User: What chemical problem does this site on the DUF4398 domain-containing protein from Prevotellaceae pose?

Model: The surface is mostly helical and rich in polar and charged side chains, with leucines and alanines among them. A binder has to cover the nonpolar patches while leaving polar groups with a partner or access to water. All structures and outcomes here are computed, and none is measured.

User: Here are the sequences.

Target: MKRKSKYLLSVILSFMSCVAVYSQPDKAQQYLREAEAYNKQAEGYEREAQQLTEKANGYTRQAESYAKKNDYSQSRTYTNWANEALQKAQLRLAWAKEAREKAQMRMRWAEDAMKRK

Starting minibinder: MEELLKIESSISSLIQDAQDKLDEEEESEDSDEEAIEALRRLIKAAKANLKKVEALISAEMKNA

Backbone model:
């Protein structure tokens, strides 16, 4: 179910807001809140990666501009800065993947806790 | 020249790794659409920078 884990979590949390007054805290509810937190963390990392990718695009355009002026030293400098931004963006996506996996694990724990009740 | 070759190698490795991750996400039943879009943009940006680096390498080889 593509991206439905995010929508399912949103629907569950909306429902929990309506039910929270009558429900006692339990492990399943705690795990679902943890899953939401990890998904929010992943969204933040994905946003940062896009920002770093756009910064790299800017550096690449500057490298091209300097090369047209035959300033190969500055062109080389900007290609390196673009590469560094790309590496940082890739690292952010790795962190996002890890956070998504932690969220999925918390959702599995919540499902298991619901079955045991 | 050594610096440019290191940058070229670094970007090429990044593109390969990002493409592998993109393929994995696109084949997943529980795919993350935001990750897919970010990976596509990352690969496009990396390929653009690689082209510039390769052009600089070629320019240095012609002048050597």
């Amino acid at each position: 179910m593509k991206r439905k884990s995010k929508y399912l979590l949103s629907v569950i949390l909306s429902f929990m807001s309506c039910v929270a007054v009558y429900s006692q805290p339990d492990k399943a509810q705690q795990y679902l809140r943890e899953a939401e937190a990890y998904n929010k963390q992943a969204e933040g990392y994905e946003r940062e990666a896009q920002q770093l990718t756009e910064k790299a695009n800017g550096y690449t355009r500057q490298a091209e501009s300097y090369a047209k002026k035959n300033d190969y030293s500055q062109s080389r400098t900007y290609t390196n800065w673009a590469n560094e931004a790309l590496q940082k963006a890739q690292l952010r996506l790795a962190w996002a993947k890890e956070a998504r996996e932690k969220a999925q694990m918390r959702m599995r724990w919540a499902e298991d806790a619901m079955k045991r009740k | 020249m050594e610096e440019l070759l290191k940058i070229e190698s670094s970007i090429s490795s990044l593109i390969q790794d990002a493409q592998d991750k993109l393929d994995e996400e696109e084949e997943s039943e529980d795919s993350d659409e935001e990750a897919i879009e970010a990976l596509r943009r990352l690969i496009k940006a990396a390929k653009a920078n690689l082209k510039k680096v390769e052009a600089l390498i070629s320019a240095e080889m012609k002048n050597a």

Each mutant makes one change to the running best, initially this binder, and is compared with it. What does E60->W do?

Model: E60, on the binder's second helix, forms a salt bridge with target R76. Tryptophan is predicted to weaken binding greatly. The binder adopts another pose, with W60 against target A49 and L93. Losing the charge pair probably removes an anchor for the original arrangement.

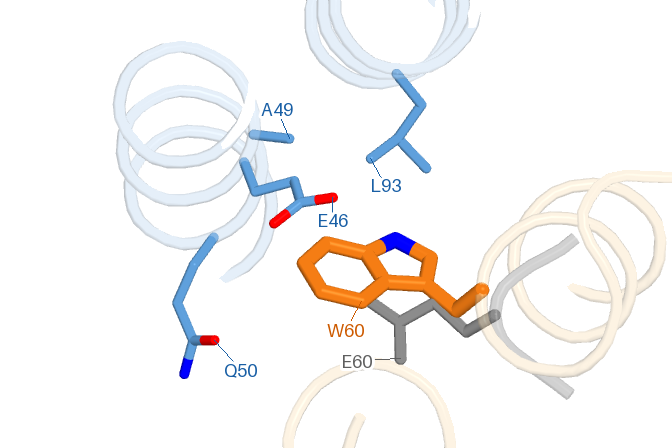
E60->W is shown with target E46, A49, Q50 and L93, with the old side chain gray, the new one orange and target residues blue. These views use one predicted model apiece and draw its polar contacts as dashes; the discussion ignores those that don't recur across predictions.

User: What about L42->S?

Model: L42, also on the second helix, rests against target L86 and Q90. Predicted affinity is far lower, and no reliable pose emerges. Serine is presumably too small and polar to cover that patch.

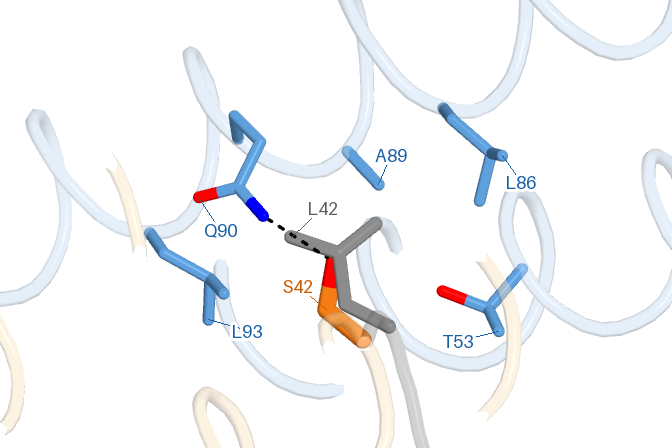
L42->S is shown with target T53, L86, A89, Q90 and L93.

User: And E3->A?

Model: E3, early in the first helix, only grazes target R76. Predicted binding is much weaker. The binder shifts to a different pose, leaving A3 loosely near target T53, E54 and N57. The negative charge may help orient the binder, though so slight a contact explains little.

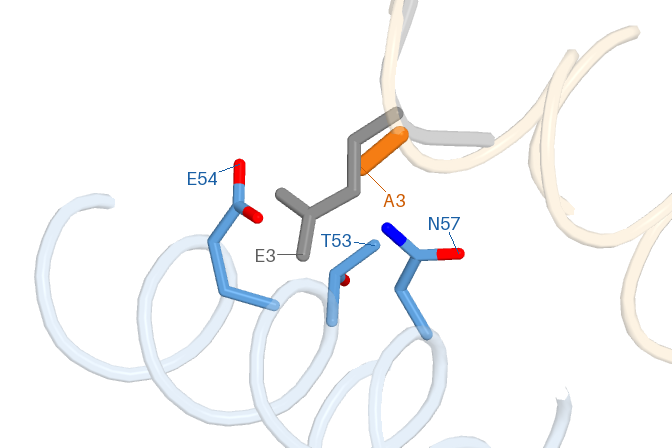
E3->A is shown with target T53, E54 and N57.

User: How does E25->I fare?

Model: E25, on the first helix, pairs with the charge of target K97. The change is predicted to be very harmful. I25 finds no lasting partner, so the binder appears to give up a salt bridge for nothing in return.

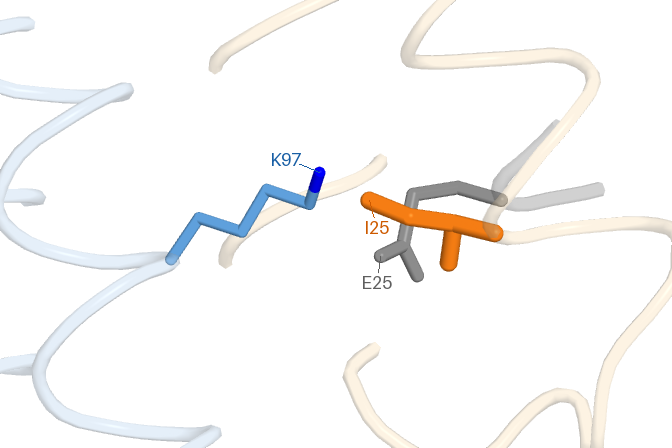
E25->I is shown with target K97.

User: What happens with E29->F?

Model: E29 lies in the loop between the binder's helices and brushes target M1 and K2. Predicted binding is essentially unchanged, and the running best stays. F29 has no consistent contact with the target, and binder K52 loses touch with target A63. This loop position probably contributes little with either side chain.

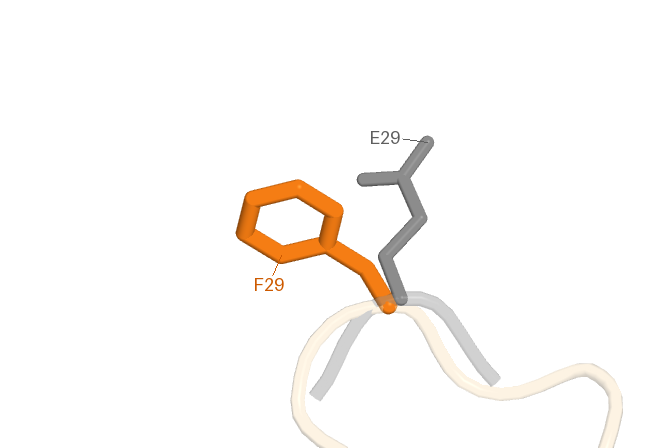
E29->F is shown, with no target residue near enough to draw.

User: What about E3->Q?

Model: The glutamate again starts in faint contact with target R76. This mutant's predicted affinity is much lower. In an altered pose, Q3 lies against target E54 and hydrogen-bonds to N57. Glutamine keeps roughly the shape of glutamate, which suggests that the charge is what matters.

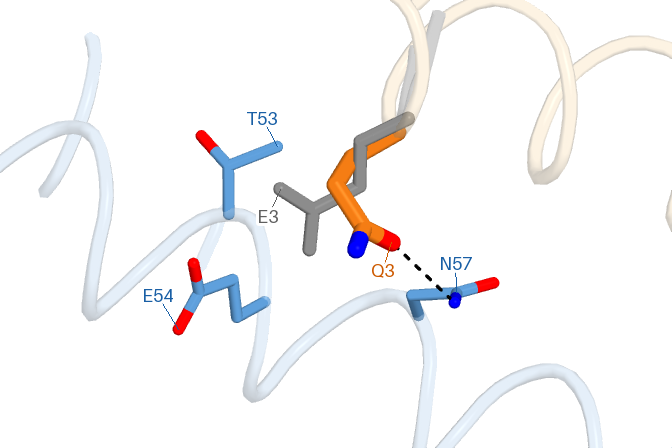
E3->Q is shown with target T53, E54 and N57.

User: And S10->A?

Model: S10, on the first helix, hydrogen-bonds to target N83 and Q87. Predicted binding is reduced. Alanine only skims those residues and has no hydroxyl to offer their amides, which likely accounts for the loss.

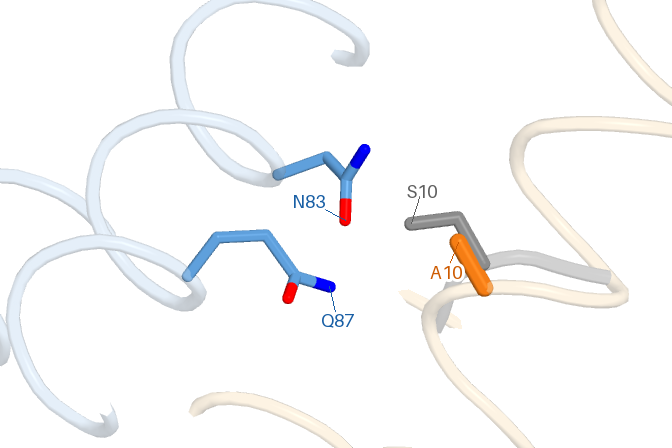
S10->A is shown with target N83 and Q87.

User: What does A18->Q do?

Model: A18, on the first helix, sits just within reach of target Q90. The change is predicted to weaken binding sharply. Q18 presses against Q90, and binder E34, L42 and A46 gain contacts with target E46, A89 and L86, respectively. However, the hydrogen bonds from binder S10 to target N83 and from binder L14 to target Q90 disappear, as does the E25 bridge to target K97. The extra bulk seems to dislodge the first helix.

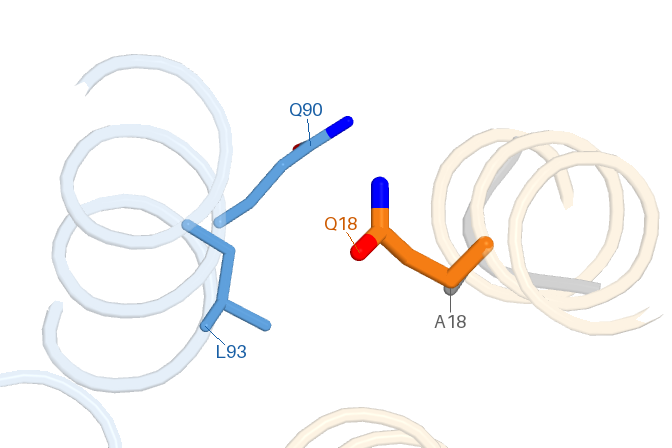
A18->Q is shown with target Q90 and L93.

User: How about L39->Y?

Model: L39, on the second helix, leans on target L93. Predicted binding is stronger, so this mutant becomes the running best. Y39 meets the same leucine. Its broad ring may cover that nonpolar side chain more fully, although the contacts alone do not explain the gain.

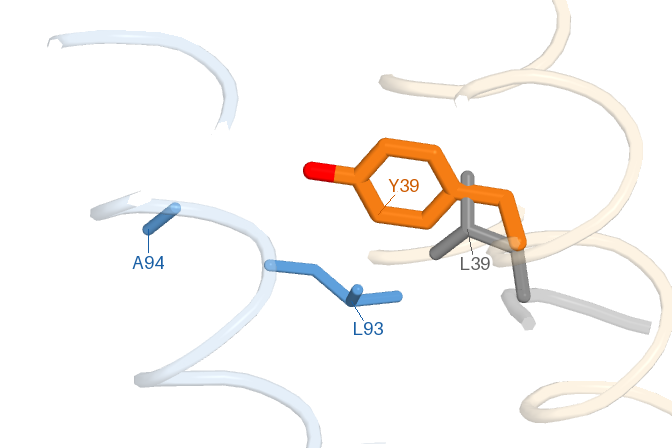
L39->Y is shown with target L93 and A94.

User: With Y39 carried forward, what does L4->H do?

Model: L4, on the first helix, lies against target R76 and T79. Histidine is predicted to be harmful. It retains those neighbors, and binder L56 gains contact with target E64. A more polar ring may suit the carbon portions of the arginine and threonine less well than leucine does.

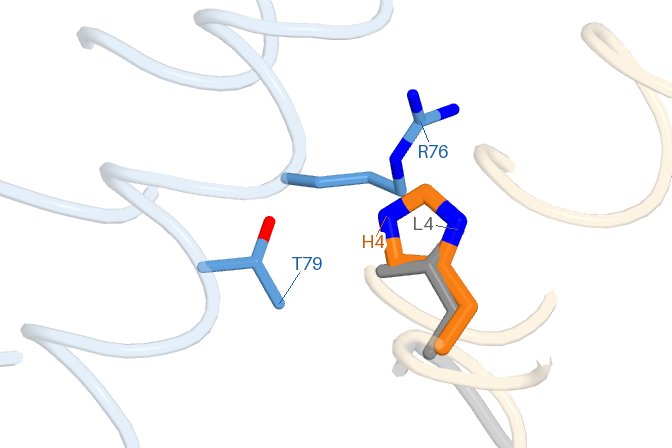
L4->H is shown with target R76 and T79.

User: And E3->W?

Model: In the running best, E3 lightly touches target R76 and N80. Predicted binding is greatly reduced, with no dependable pose. Alanine, glutamine and tryptophan differ widely in size but all remove the negative charge, so attraction toward R76 is a plausible, unproven explanation.

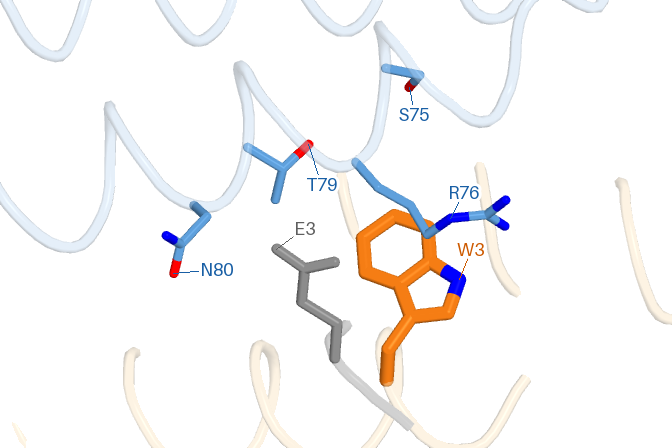
E3->W is shown with target S75, R76, T79 and N80.

User: What about A35->K?

Model: A35, early in the second helix, makes glancing contact with target E46. Lysine is predicted to weaken binding severely. The binder has no well-defined placement, so the reason is uncertain. Despite the acidic neighbor, a positive charge here might be repelled by nearby target K97.

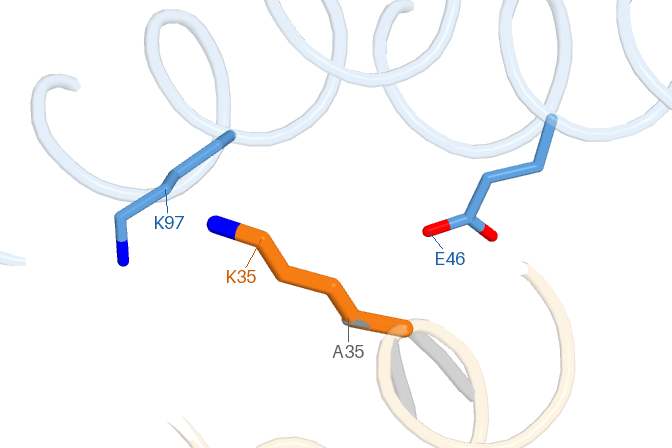
A35->K is overlaid on the earlier design's pose, with target E46 and K97.

User: How does A18->V fare?

Model: The alanine offers only a marginal contact with target Q90. With valine, predicted affinity is far lower. V18 sits against Q90 and binder L42 reaches target A89, but binder D17 loses its hydrogen bond to Q90. Even a modest increase in bulk appears to disturb the fit around this glutamine.

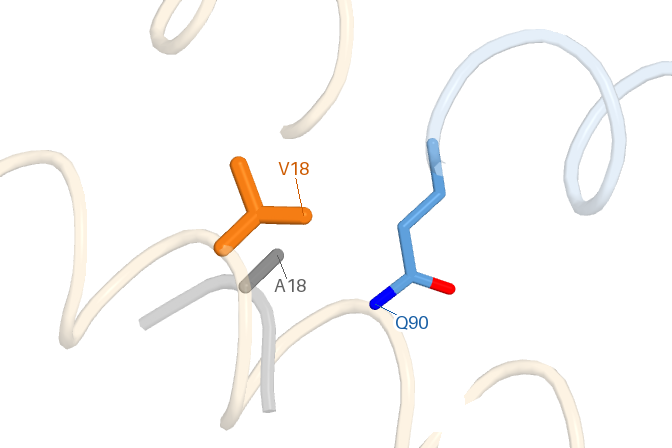
A18->V is shown with target Q90.

User: And A59->E?

Model: A59, late in the second helix, has no regular partner on the target. Predicted binding is improved, and this mutant is the new running best. E59 lies against target Y72, while binder E33 gains a salt bridge with target R3 and binder N49 settles against target T79. The longer side chain probably extends the interface by reaching a ring that alanine cannot.

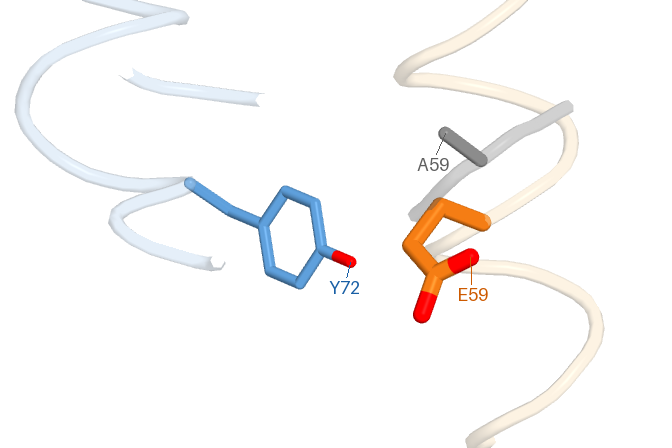
A59->E is shown with target Y72.

User: With Y39 and E59 in place, what does S10->Q do?

Model: The serine hydrogen-bonds to target N83 and Q87. Glutamine is predicted to be harmless, with no clear gain, so S10 stays. Q10 bonds to N83 and has a backbone hydrogen bond with Q87. Binder A46 gains target L86, while binder D32 and E33 lose their bridges to target K6 and R3, and binder N49 lies less closely on target T79. Taken with the alanine mutant, this suggests that hydrogen bonding matters more here than size.

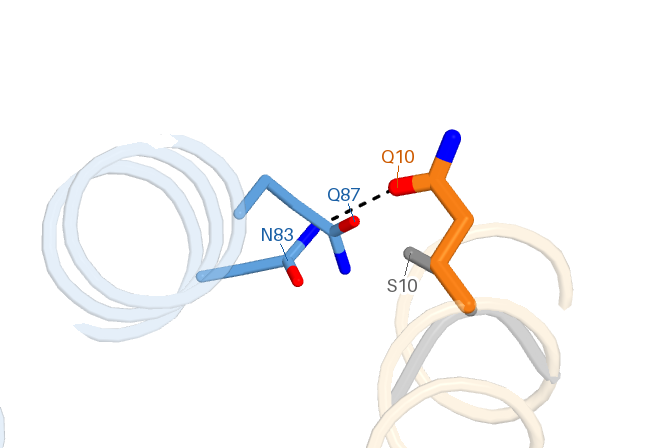
S10->Q is shown with target N83 and Q87.

User: What about K52->I?

Model: K52, on the second helix, lies across target A63, E64 and T79. Predicted affinity is about the same, and the change is not kept. I52 touches the same residues. Binder E3 gains a salt bridge with target R76, while the D32 and E33 bridges to target K6 and R3 are lost. Lysine seems to serve mainly through its carbon chain, which isoleucine can replace.

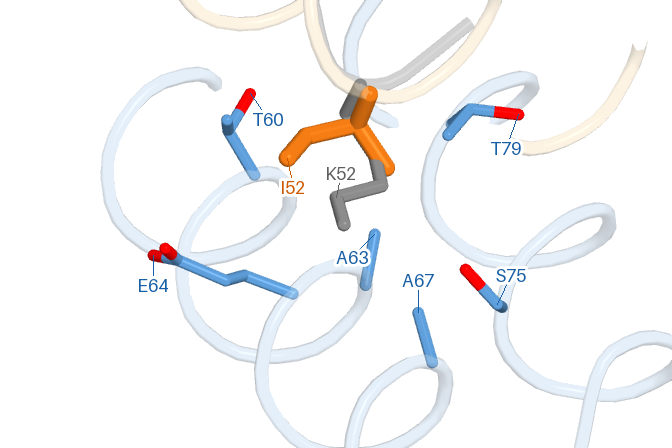
K52->I is shown with target T60, A63, E64, A67, S75 and T79.

User: And A35->L?

Model: The alanine just reaches target E46. Predicted binding is effectively unchanged, so A35 remains. L35 nestles against target L93 and K97. Binder K52 gains a bridge to target E64 but leaves T79, and binder E33 loses its bridge to target R3. Since leucine fits, the trouble with lysine is more likely charge than bulk.

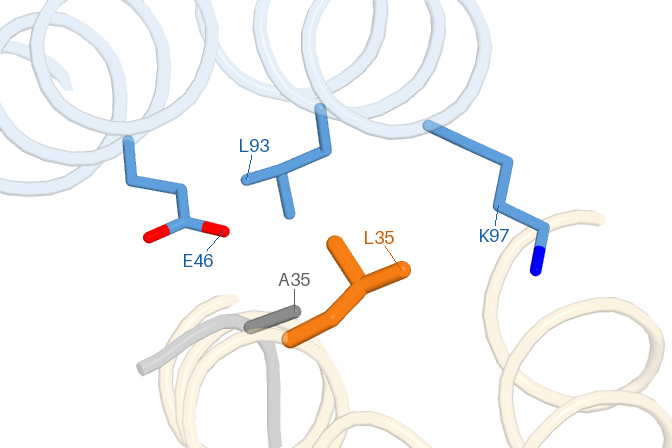
A35->L is shown with target E46, L93 and K97.

User: What does L42->Q do?

Model: The leucine covers target L86 and Q90. Predicted binding is far weaker, and no convincing pose is found. Glutamine is much closer to leucine in size than serine is, yet fares similarly, which points to a need for nonpolar surface.

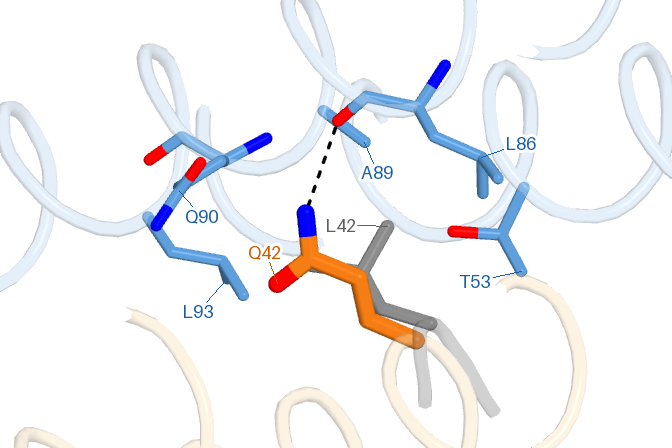
L42->Q is shown with target T53, L86, A89, Q90 and L93.

User: How about A18->L?

Model: A18 is still at the fringe of target Q90. Leucine is predicted to be highly harmful, leaving the binder's placement unresolved. Polar and nonpolar replacements both do poorly here, so lack of room is the likeliest cause.

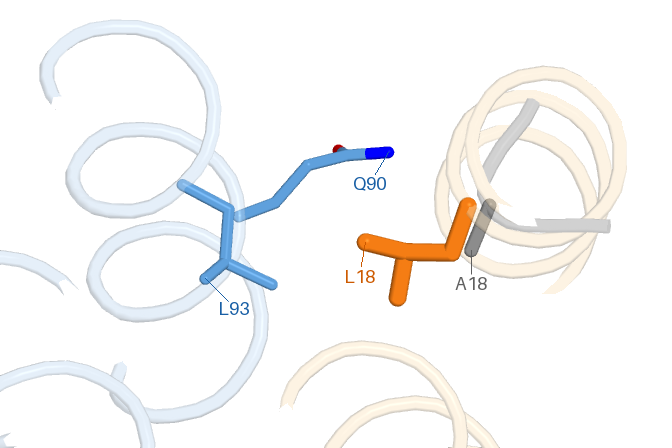
A18->L is overlaid on the earlier design's pose, with target Q90 and L93.

User: Which design is best overall?

Model: The one carrying L39->Y and A59->E. Its predicted binding is much stronger than the starting binder's, and its interface is modelled with confidence.

Final binder: MEELLKIESSISSLIQDAQDKLDEEEESEDSDEEAIEAYRRLIKAAKANLKKVEALISEEMKNA

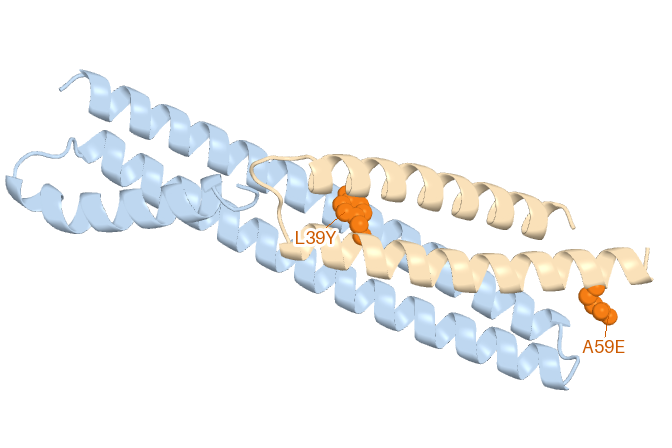
The whole final complex is shown with the target pale blue, the binder pale orange and the side chains that differ from the start as orange spheres.

User: What does this target want from a binder?

Model: The predictions favor a nonpolar center with polar partners around it. At the center, binder L42 covers target L86 and Q90, and Y39 suits target L93 better than leucine does. Binder I7, I11, L14, A38, N49, V53 and L56 also line the modelled interface, though no mutant tests them.

Toward the edges, the predictions favor glutamates at binder positions 25 and 60 for target K97 and R76, another at position 3, and one at 59 to reach target Y72. Binder position 10 wants a hydrogen-bonding side chain for target N83 and Q87, and position 4 prefers leucine to histidine. There is some freedom at positions 29 and 52, and position 35 accepts leucine.

The changes to avoid are polar side chains at binder position 42, anything bulkier than alanine at 18, lysine at 35, and loss of the negative charge at 3, 25 or 60.